Client: The target is a DUF306 domain-containing protein from Cellvibrio: MNTRFLLYITIGLMSLTGCAHKNTSTAELVNTYWKLVEIKGTAVAVSDNQREPHMVLNAEQRVAGSDGCNRLMGGYQLSGDSLQFTQMASTRMACLQGASQADLIGVTLPQTARYAIQGEQLELRDASGAIIARFKAVALP

The starting design is a 74-residue minibinder: SREKLERFLERIREEYGLDDIIENVDELYELLEAADDNGGTVEISASDGRRFLLAMFYSDDDDDYDFQLFPRRQ

Co-folded model of the target and the binder:
Amino acid sequence: MNTRFLLYITIGLMSLTGCAHKNTSTAELVNTYWKLVEIKGTAVAVSDNQREPHMVLNAEQRVAGSDGCNRLMGGYQLSGDSLQFTQMASTRMACLQGASQADLIGVTLPQTARYAIQGEQLELRDASGAIIARFKAVALP
Amino acid sequence: SREKLERFLERIREEYGLDDIIENVDELYELLEAADDNGGTVEISASDGRRFLLAMFYSDDDDDYDFQLFPRRQ
Repeated sequence: MNTRFLLYITIGLMSLTGCAHKNTSTAELVNTYWKLVEIKGTAVAVSDNQREPHMVLNAEQRVAGSDGCNRLMGGYQLSGDSLQFTQMASTRMACLQGASQADLIGVTLPQTARYAIQGEQLELRDASGAIIARFKAVALP
Repeated sequence: SREKLERFLERIREEYGLDDIIENVDELYELLEAADDNGGTVEISASDGRRFLLAMFYSDDDDDYDFQLFPRRQ
């Protein structure tokens, strides 16, 4: 009777799932890194020398991010599927590339009235119901 | 230091009432990083039309930076 110390084997826990399981979980609006992928119907372009346009809404009703050129910050109010950004501010540094895209982001986000999330996709809509921005959740490694 | 940033934030609030724009020390720190990346100063525009110049100054005696904020009129 000498099998009492064969503990090693079992585990082999397969740490890795080469393939992300097709998770049906919906990303949460708060505390998610939202990469901007579309603004006013136009796909977002990011040059090698630019920061990625993105936003994060924290649990303290603040939003922070980048328009690709400058840092953005502000507040937000959330009620059900209603979302409004408040008191937005930005830095005004020189923008070598993507200035018009950054300007469009800055005037568009304050128009937000509603949001919807499906899986890892976030849509923002204005008061008329038009989609004004799309984001994708970026998972942490 | 964080303590220096907290005192600067309190001054900003008392002198300009900017707690609705720069709510906490972490936001102030990010703006100071932007100023550092931009040669020591950065302009900030708020959606309500207020504008400011945020500046960093190196202090020889403290071997550290000091900070100032200058309101800008439109």

How does it sit?

Consultant: All structures and binding outcomes here are computed, with nothing measured in an assay. The binder's first strand pairs with a target segment, E43, S45 and S47 making backbone hydrogen bonds to target R92, S90 and M88. Along its second helix, L31 rests on target M73, while A34 and N38 join the strand's V42 around target M93. Binder acids form salt bridges with target arginines: E23 and E27 with R62, E33 with R71, and D37 with R51. The binder also has its own R51.

Client: What does the binder mutant L31H+D48A do? L31 contacts target M73, and loop residue D48 grazes target Q87.

Consultant: Predicted affinity falls sharply, and no reliable pose emerges. Polar histidine probably suits the methionine less well than leucine does, though D48A may contribute. The starting design remains the incumbent, the best so far and the base for each mutant.

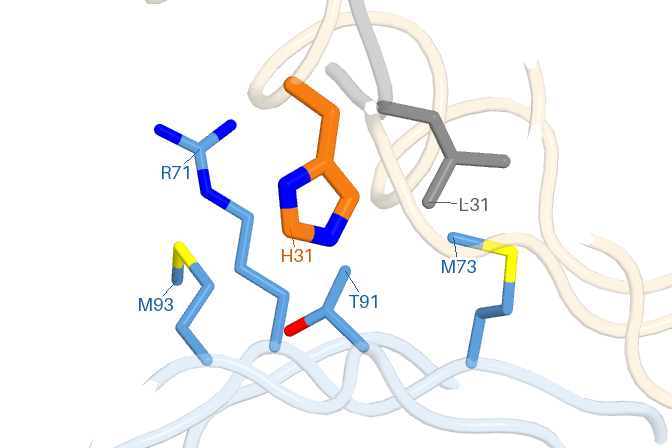
L31H overlaid on the earlier pose near target R71, M73, T91 and M93, with the old side chain gray, the new orange and target residues blue. Only one of the repeated predictions is pictured each time, with dashes for its possible hydrogen bonds; the text goes by what most predictions agree on, which may be fewer bonds.

Client: And D20L+I21V? In this loop, D20 brushes target R62 and Q87, and I21's backbone hydrogen-bonds to that arginine.

Consultant: The pair is predicted to be strongly deleterious. The binder's placement becomes uncertain, so contacts offer no explanation. Leucine may be a poor match for these polar surroundings.

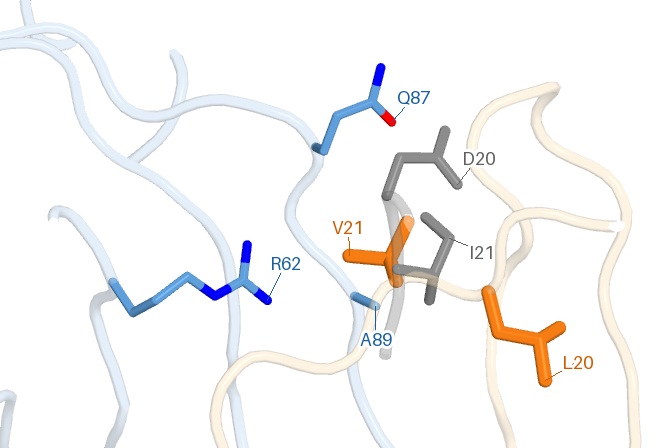
D20L+I21V overlaid on the earlier pose beside target R62, Q87 and A89.

Client: E27 bridges to target R62, while S45 pairs with target S90 and lies against target R92. What about E27A+S45R?

Consultant: It underperforms badly in silico, with no dependable pose. Removing a salt bridge and placing a positive charge beside an arginine could each be costly.

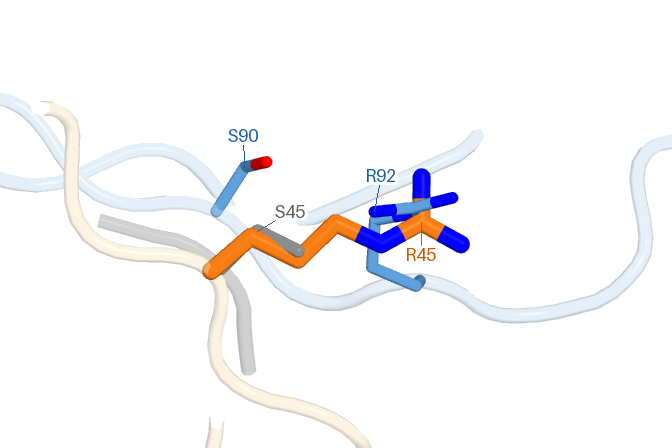
S45R superimposed on the earlier pose near target S90 and R92.

Client: How does A34P+D48Y fare? A34 touches target M93, and D48 just reaches target Q87.

Consultant: Predicted affinity is far lower, and the binding mode is unresolved. Proline lacks the backbone NH that a helix uses for hydrogen bonding, so it plausibly distorts the second helix. The tyrosine's share is unknown.

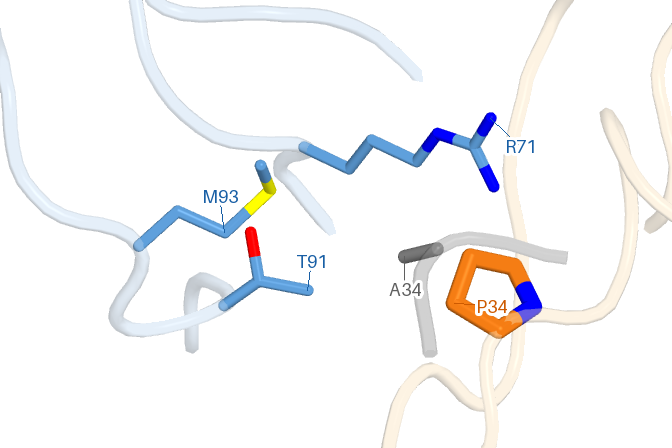
A34P with target R71, T91 and M93.

Client: Take E23M+R51Y. Loop residue E23 leans on target R62 and bridges to it; binder R51, on the second strand, has no lasting target contact.

Consultant: This is predicted to be very harmful, leaving no trustworthy pose. Losing the charge pair may matter in this background, or tyrosine may disturb the binder's sheet.

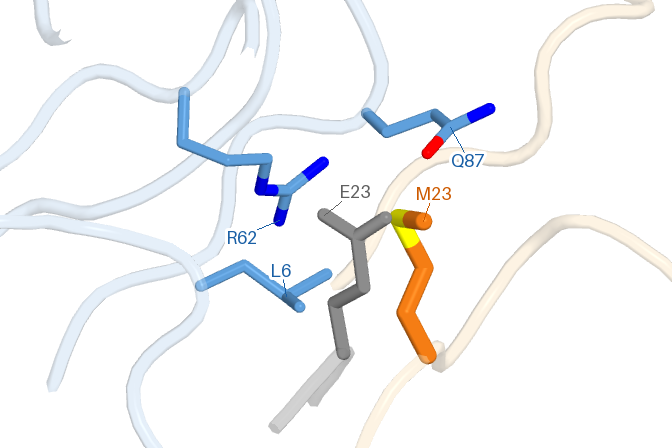
E23M with target L6, R62 and Q87.

Client: What of L31Q+V42L? L31 sits on target M73, and V42 on target T91 and M93.

Consultant: Predicted affinity falls. The binder adopts a different pose, where Q31 has no steady partner and L42 only grazes target R51. The original hydrophobic pair probably helps seat the helix and strand together.

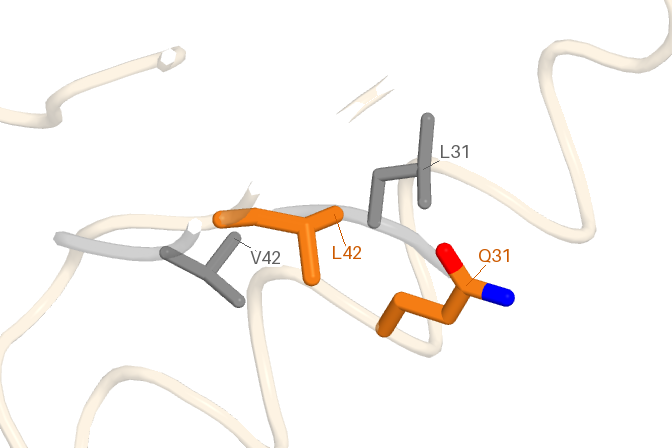
L31Q+V42L, with the old binder laid onto the new pose.

Client: And S45N+R51L? S45 contacts target S90 and R92, while binder R51 has no regular partner on the target.

Consultant: The mutant underperforms in silico. N45 keeps serine's contacts, L51 reaches target R92, and E43 gains a salt bridge to that arginine, so the contacts don't explain the loss. Asparagine's weak preference for strands might.

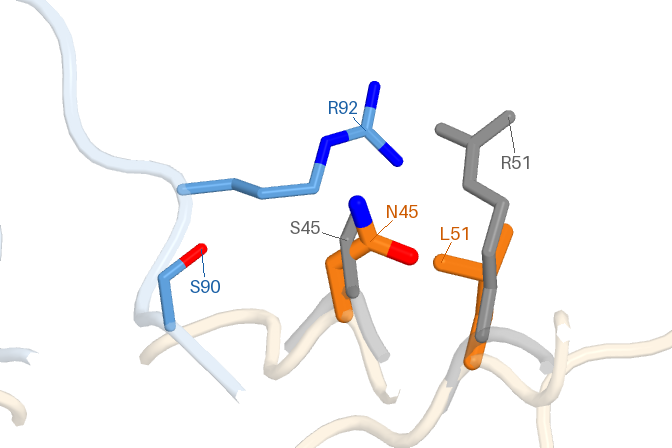
S45N+R51L beside target S90 and R92.

Client: What happens with A34D+S45V+R51V? A34 meets target M93, S45 meets target S90 and R92, and binder R51 makes no steady contact.

Consultant: Predicted affinity rises, making this the incumbent. D34 keeps the contact with target M93 and bridges to target R71, which E33 releases. V45 retains serine's contacts, V51 brushes target R92, and E43 gains a salt bridge there. The new charge pairing, two strand-favoring valines and the removal of a positive charge near target R92 could all help, but none is isolated.

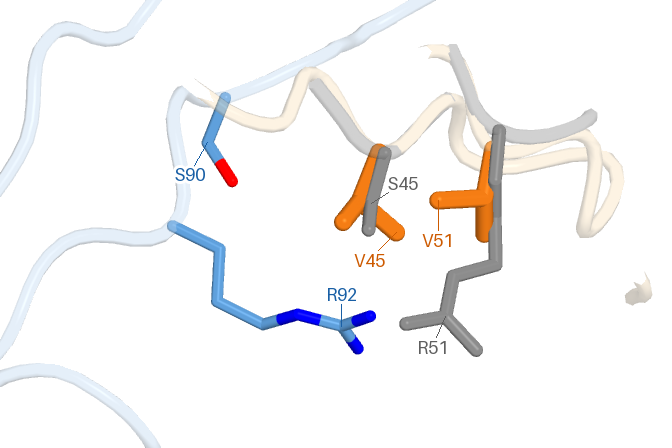
S45V+R51V beside target S90 and R92.

Client: From there, what about E23K+E27D+D34E? E23 and E27 bridge to target R62; D34 bridges to target R71 and touches target M93.

Consultant: Predicted affinity drops steeply, with no credible pose. Lysine may repel target R62, and the other substitutions preserve charge but alter reach, which could misplace the salt bridges.

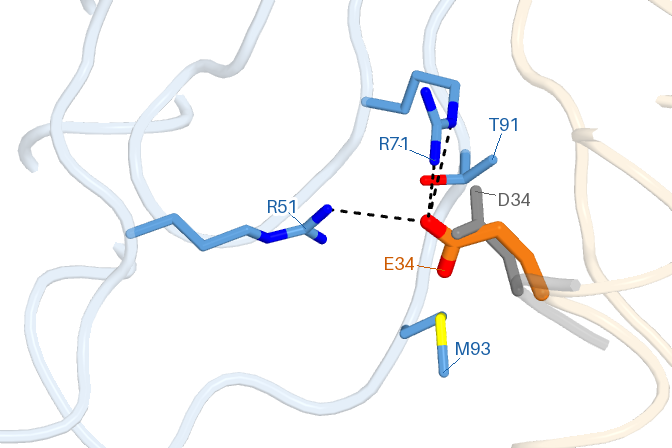
D34E among target R51, R71, T91 and M93.

Client: How about I21V+N38D? I21's backbone bonds to target R62, and N38 lies against target M93.

Consultant: Together they are predicted to be highly deleterious, and the complex is poorly defined. One possible cause is the cost of stripping water from a charged aspartate to set it against methionine.

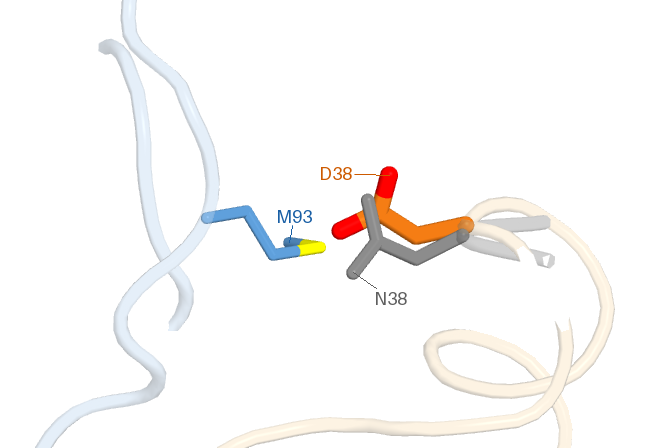
N38D overlaid on the earlier pose next to target M93.

Client: D20 now rests on target Q87, while V45 pairs with target S90 and touches target R92. What does D20G+V45E do?

Consultant: It outperforms the incumbent in silico and replaces it. New backbone hydrogen bonds run from G20 to target R62 and from D19 to target Q87, while E45 keeps valine's contacts. E23 loses its salt bridge, and E43 its close packing against target R92. Glycine may let the loop settle closer, and glutamate may complement that nearby arginine even without a salt bridge.

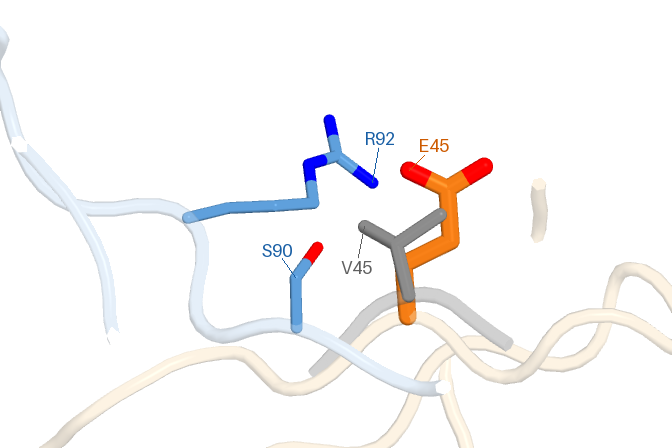
V45E beside target S90 and R92.

Client: And E43L+I44L? E43 holds target R92 by a backbone bond and a salt bridge; I44 skims target A89, S90 and T91.

Consultant: Predicted affinity is much lower, and no convincing pose remains. Leucine at 43 cannot pair with the arginine's charge, a plausible cause, although the two substitutions are not separated here.

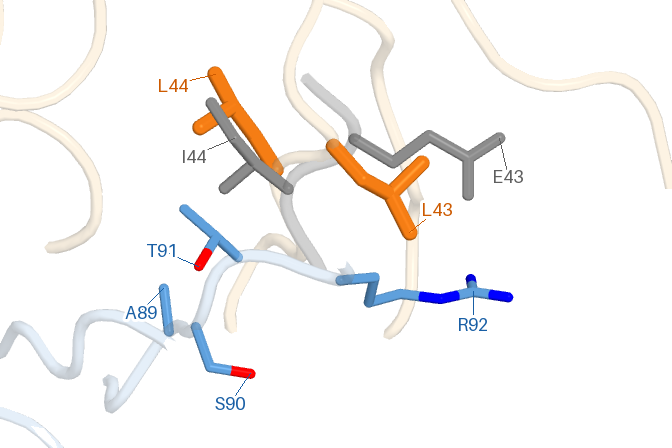
E43L+I44L superimposed on the earlier pose along target A89, S90, T91 and R92.

Client: What about E30S+L31F, in the second helix? E30 lies against target R71 and bridges to it, and L31 contacts target M73.

Consultant: The pair is predicted to be harmful. S30 trades the salt bridge for a backbone bond to target R71, E33 and D34 gain contacts with that arginine, and F31 spreads over target M73, A89, S90 and T91. These added contacts don't account for the decline. Serine may weaken the helix, or the ring may crowd the strand pairing.

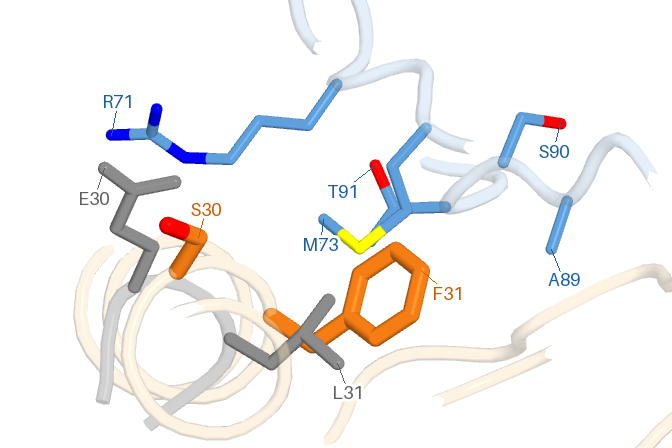
E30S+L31F with target R71, M73, A89, S90 and T91.

Client: Consider I21V+L31E. I21 bonds through its backbone to target R62, and L31 covers target M73.

Consultant: It underperforms severely in silico, without a settled pose. A charge against methionine is the likelier problem, consistent with the losses when histidine or glutamine occupies position 31.

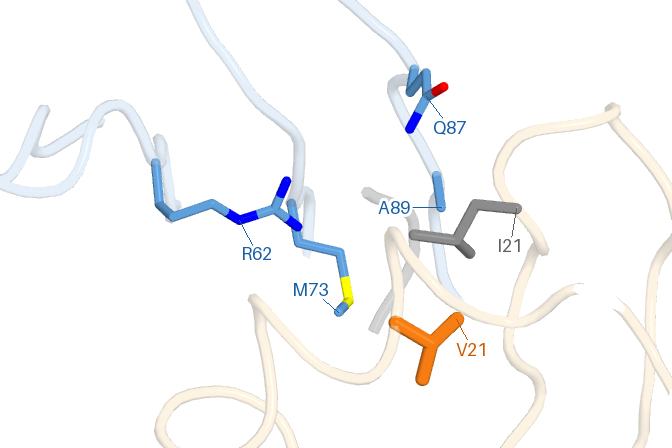
I21V overlaid on the earlier pose near target R62, M73, Q87 and A89.

Client: How does E30T+S47T compare? E30 bridges to target R71; loop residue S47 touches target Q87 and M88 and hydrogen-bonds to the latter's backbone.

Consultant: Predicted affinity falls a long way. T30 still touches target R71 but has no salt bridge, T47 keeps target M88 but loses Q87, and E43 regains packing against target R92. Threonine branches close to the backbone, which may strain the helix or the loop.

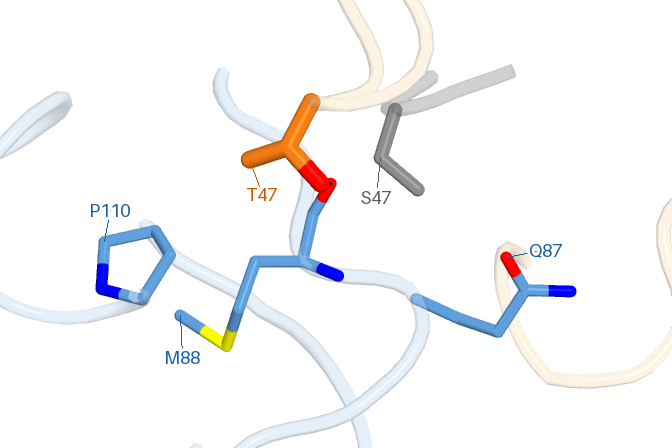
S47T with target Q87, M88 and P110.

Client: And E23Y+I44W+E45D? E23 leans on target R62, I44 grazes target A89 through T91, and E45 meets target S90 and R92.

Consultant: This is predicted to be very deleterious, with no reliable placement. Tryptophan may be too large beside the paired strands, and aspartate is a poor strand former. The tyrosine's effect cannot be separated out.

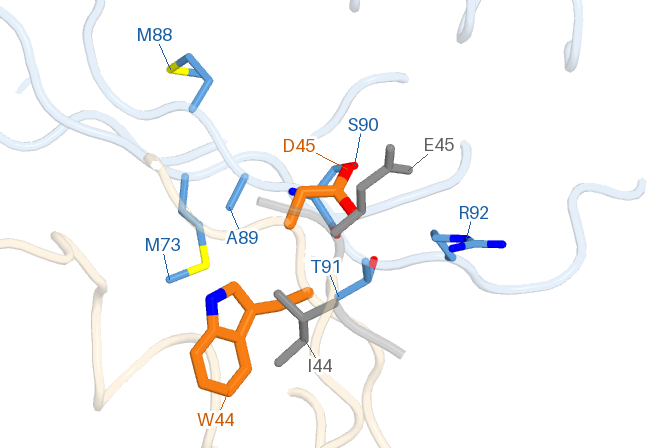
I44W+E45D overlaid on the earlier pose near target M73 and M88 through R92.

Client: What of E30A+I44L? E30 has its packing and salt bridge with target R71, and I44 lightly touches target A89, S90 and T91.

Consultant: The combination is predicted to be beneficial and becomes the incumbent. A30 still touches target R71, and L44 now sits firmly against target A89, S90 and T91. S47 loses its packing and side-chain hydrogen bond with target M88. Alanine probably supports the helix better than serine or threonine, while leucine's shape may fit better than isoleucine's. This also points to E43L as the likelier liability in E43L+I44L.

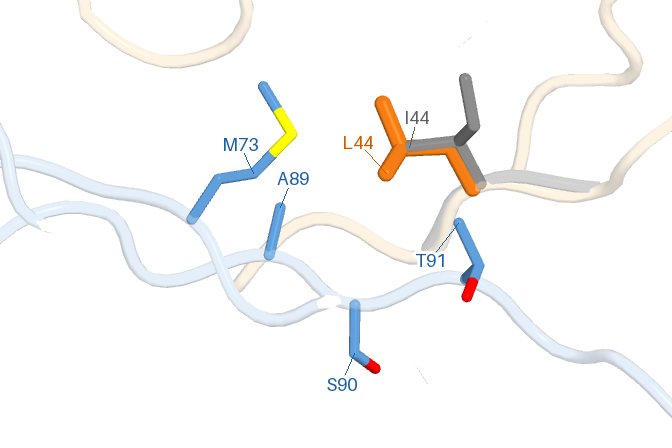
I44L with target M73, A89, S90 and T91.

Client: What does E15K+E43P+L69E do? E43 bonds and bridges to target R92. E15, in the first helix, and L69, in the third strand, have no steady target contacts.

Consultant: Predicted affinity is far lower. P43 keeps a backbone bond and touches target R92, but the salt bridge is gone; K15 and E69 stay unengaged. D19 and S47 let go of target Q87, while S47 recovers its contacts with target M88. Besides the lost charge pair, proline or the new charges may destabilize the binder's fold.

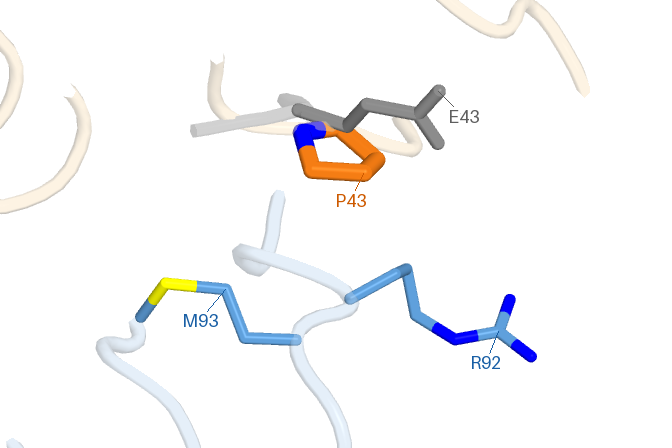
E43P beside target R92 and M93.

Client: And I21V+E23A+A46V? I21 bonds to target R62, E23 rests against it, and strand residue A46 brushes target M88 and A89.

Consultant: It is predicted to be roughly neutral, so the incumbent stays. All three positions keep their contacts, and V21 adds one with target Q87. D19 and S47 release that glutamine, and S47 regains contacts with target M88. Valine at 21 thus looks tolerable here, suggesting that its partner substitutions drive the earlier losses.

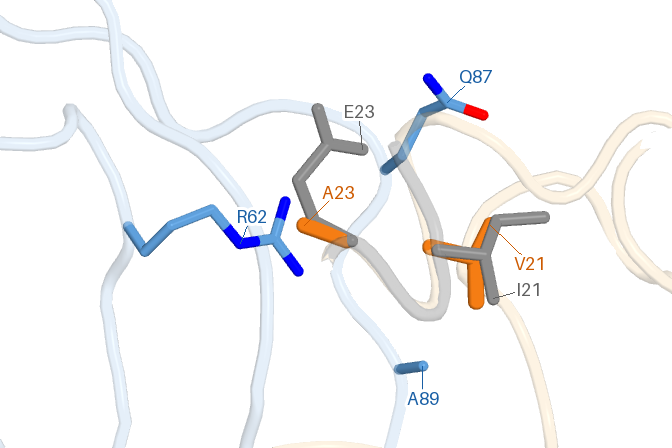
I21V+E23A near target R62, Q87 and A89.

Client: Which design comes out best overall?

Consultant: The one carrying D20G+E30A+A34D+I44L+S45E+R51V, with a confidently modelled interface and far higher predicted affinity than the start: SREKLERFLERIREEYGLDGIIENVDELYALLEDADDNGGTVELEASDGRVFLLAMFYSDDDDDYDFQLFPRRQ

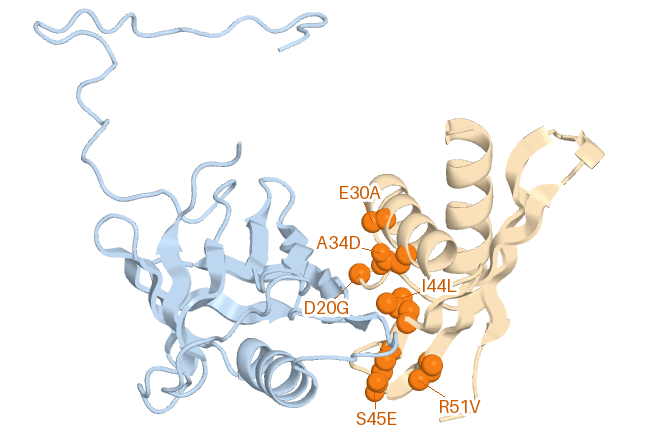
The whole final complex, with the target pale blue, the binder pale orange and side chains that differ from the start as orange spheres.

Client: What does this target want from a binder?

Consultant: The predictions favor backbone pairing from binder positions 43, 45 and 47 to target R92, S90 and M88, backed by moderately sized hydrophobic side chains: L31 on target M73, V42 on target T91 and M93, and L44 along target A89 through T91. Uncharged N38 also covers target M93.

Around that core, they favor acids that reach the target's arginines: binder E27 for R62, D34 for R71 and E43 for R92, with binder E45 and V51 also lying against that last arginine. Not every acid is needed, since alanine serves at 30 and appears tolerated at 23. Glycine at 20 seems to let the loop offer its backbone to target R62 and Q87.

They disfavor polar, charged or aromatic residues at 31, proline in the contacting helix or strand, positive charges facing the arginines, and losing the acid at 43. Aspartate at 38, tryptophan at 44, asparagine or aspartate at 45, and threonine at 30 or 47 are also suspect. Every mutant combines substitutions, so each of these single-position preferences remains an inference.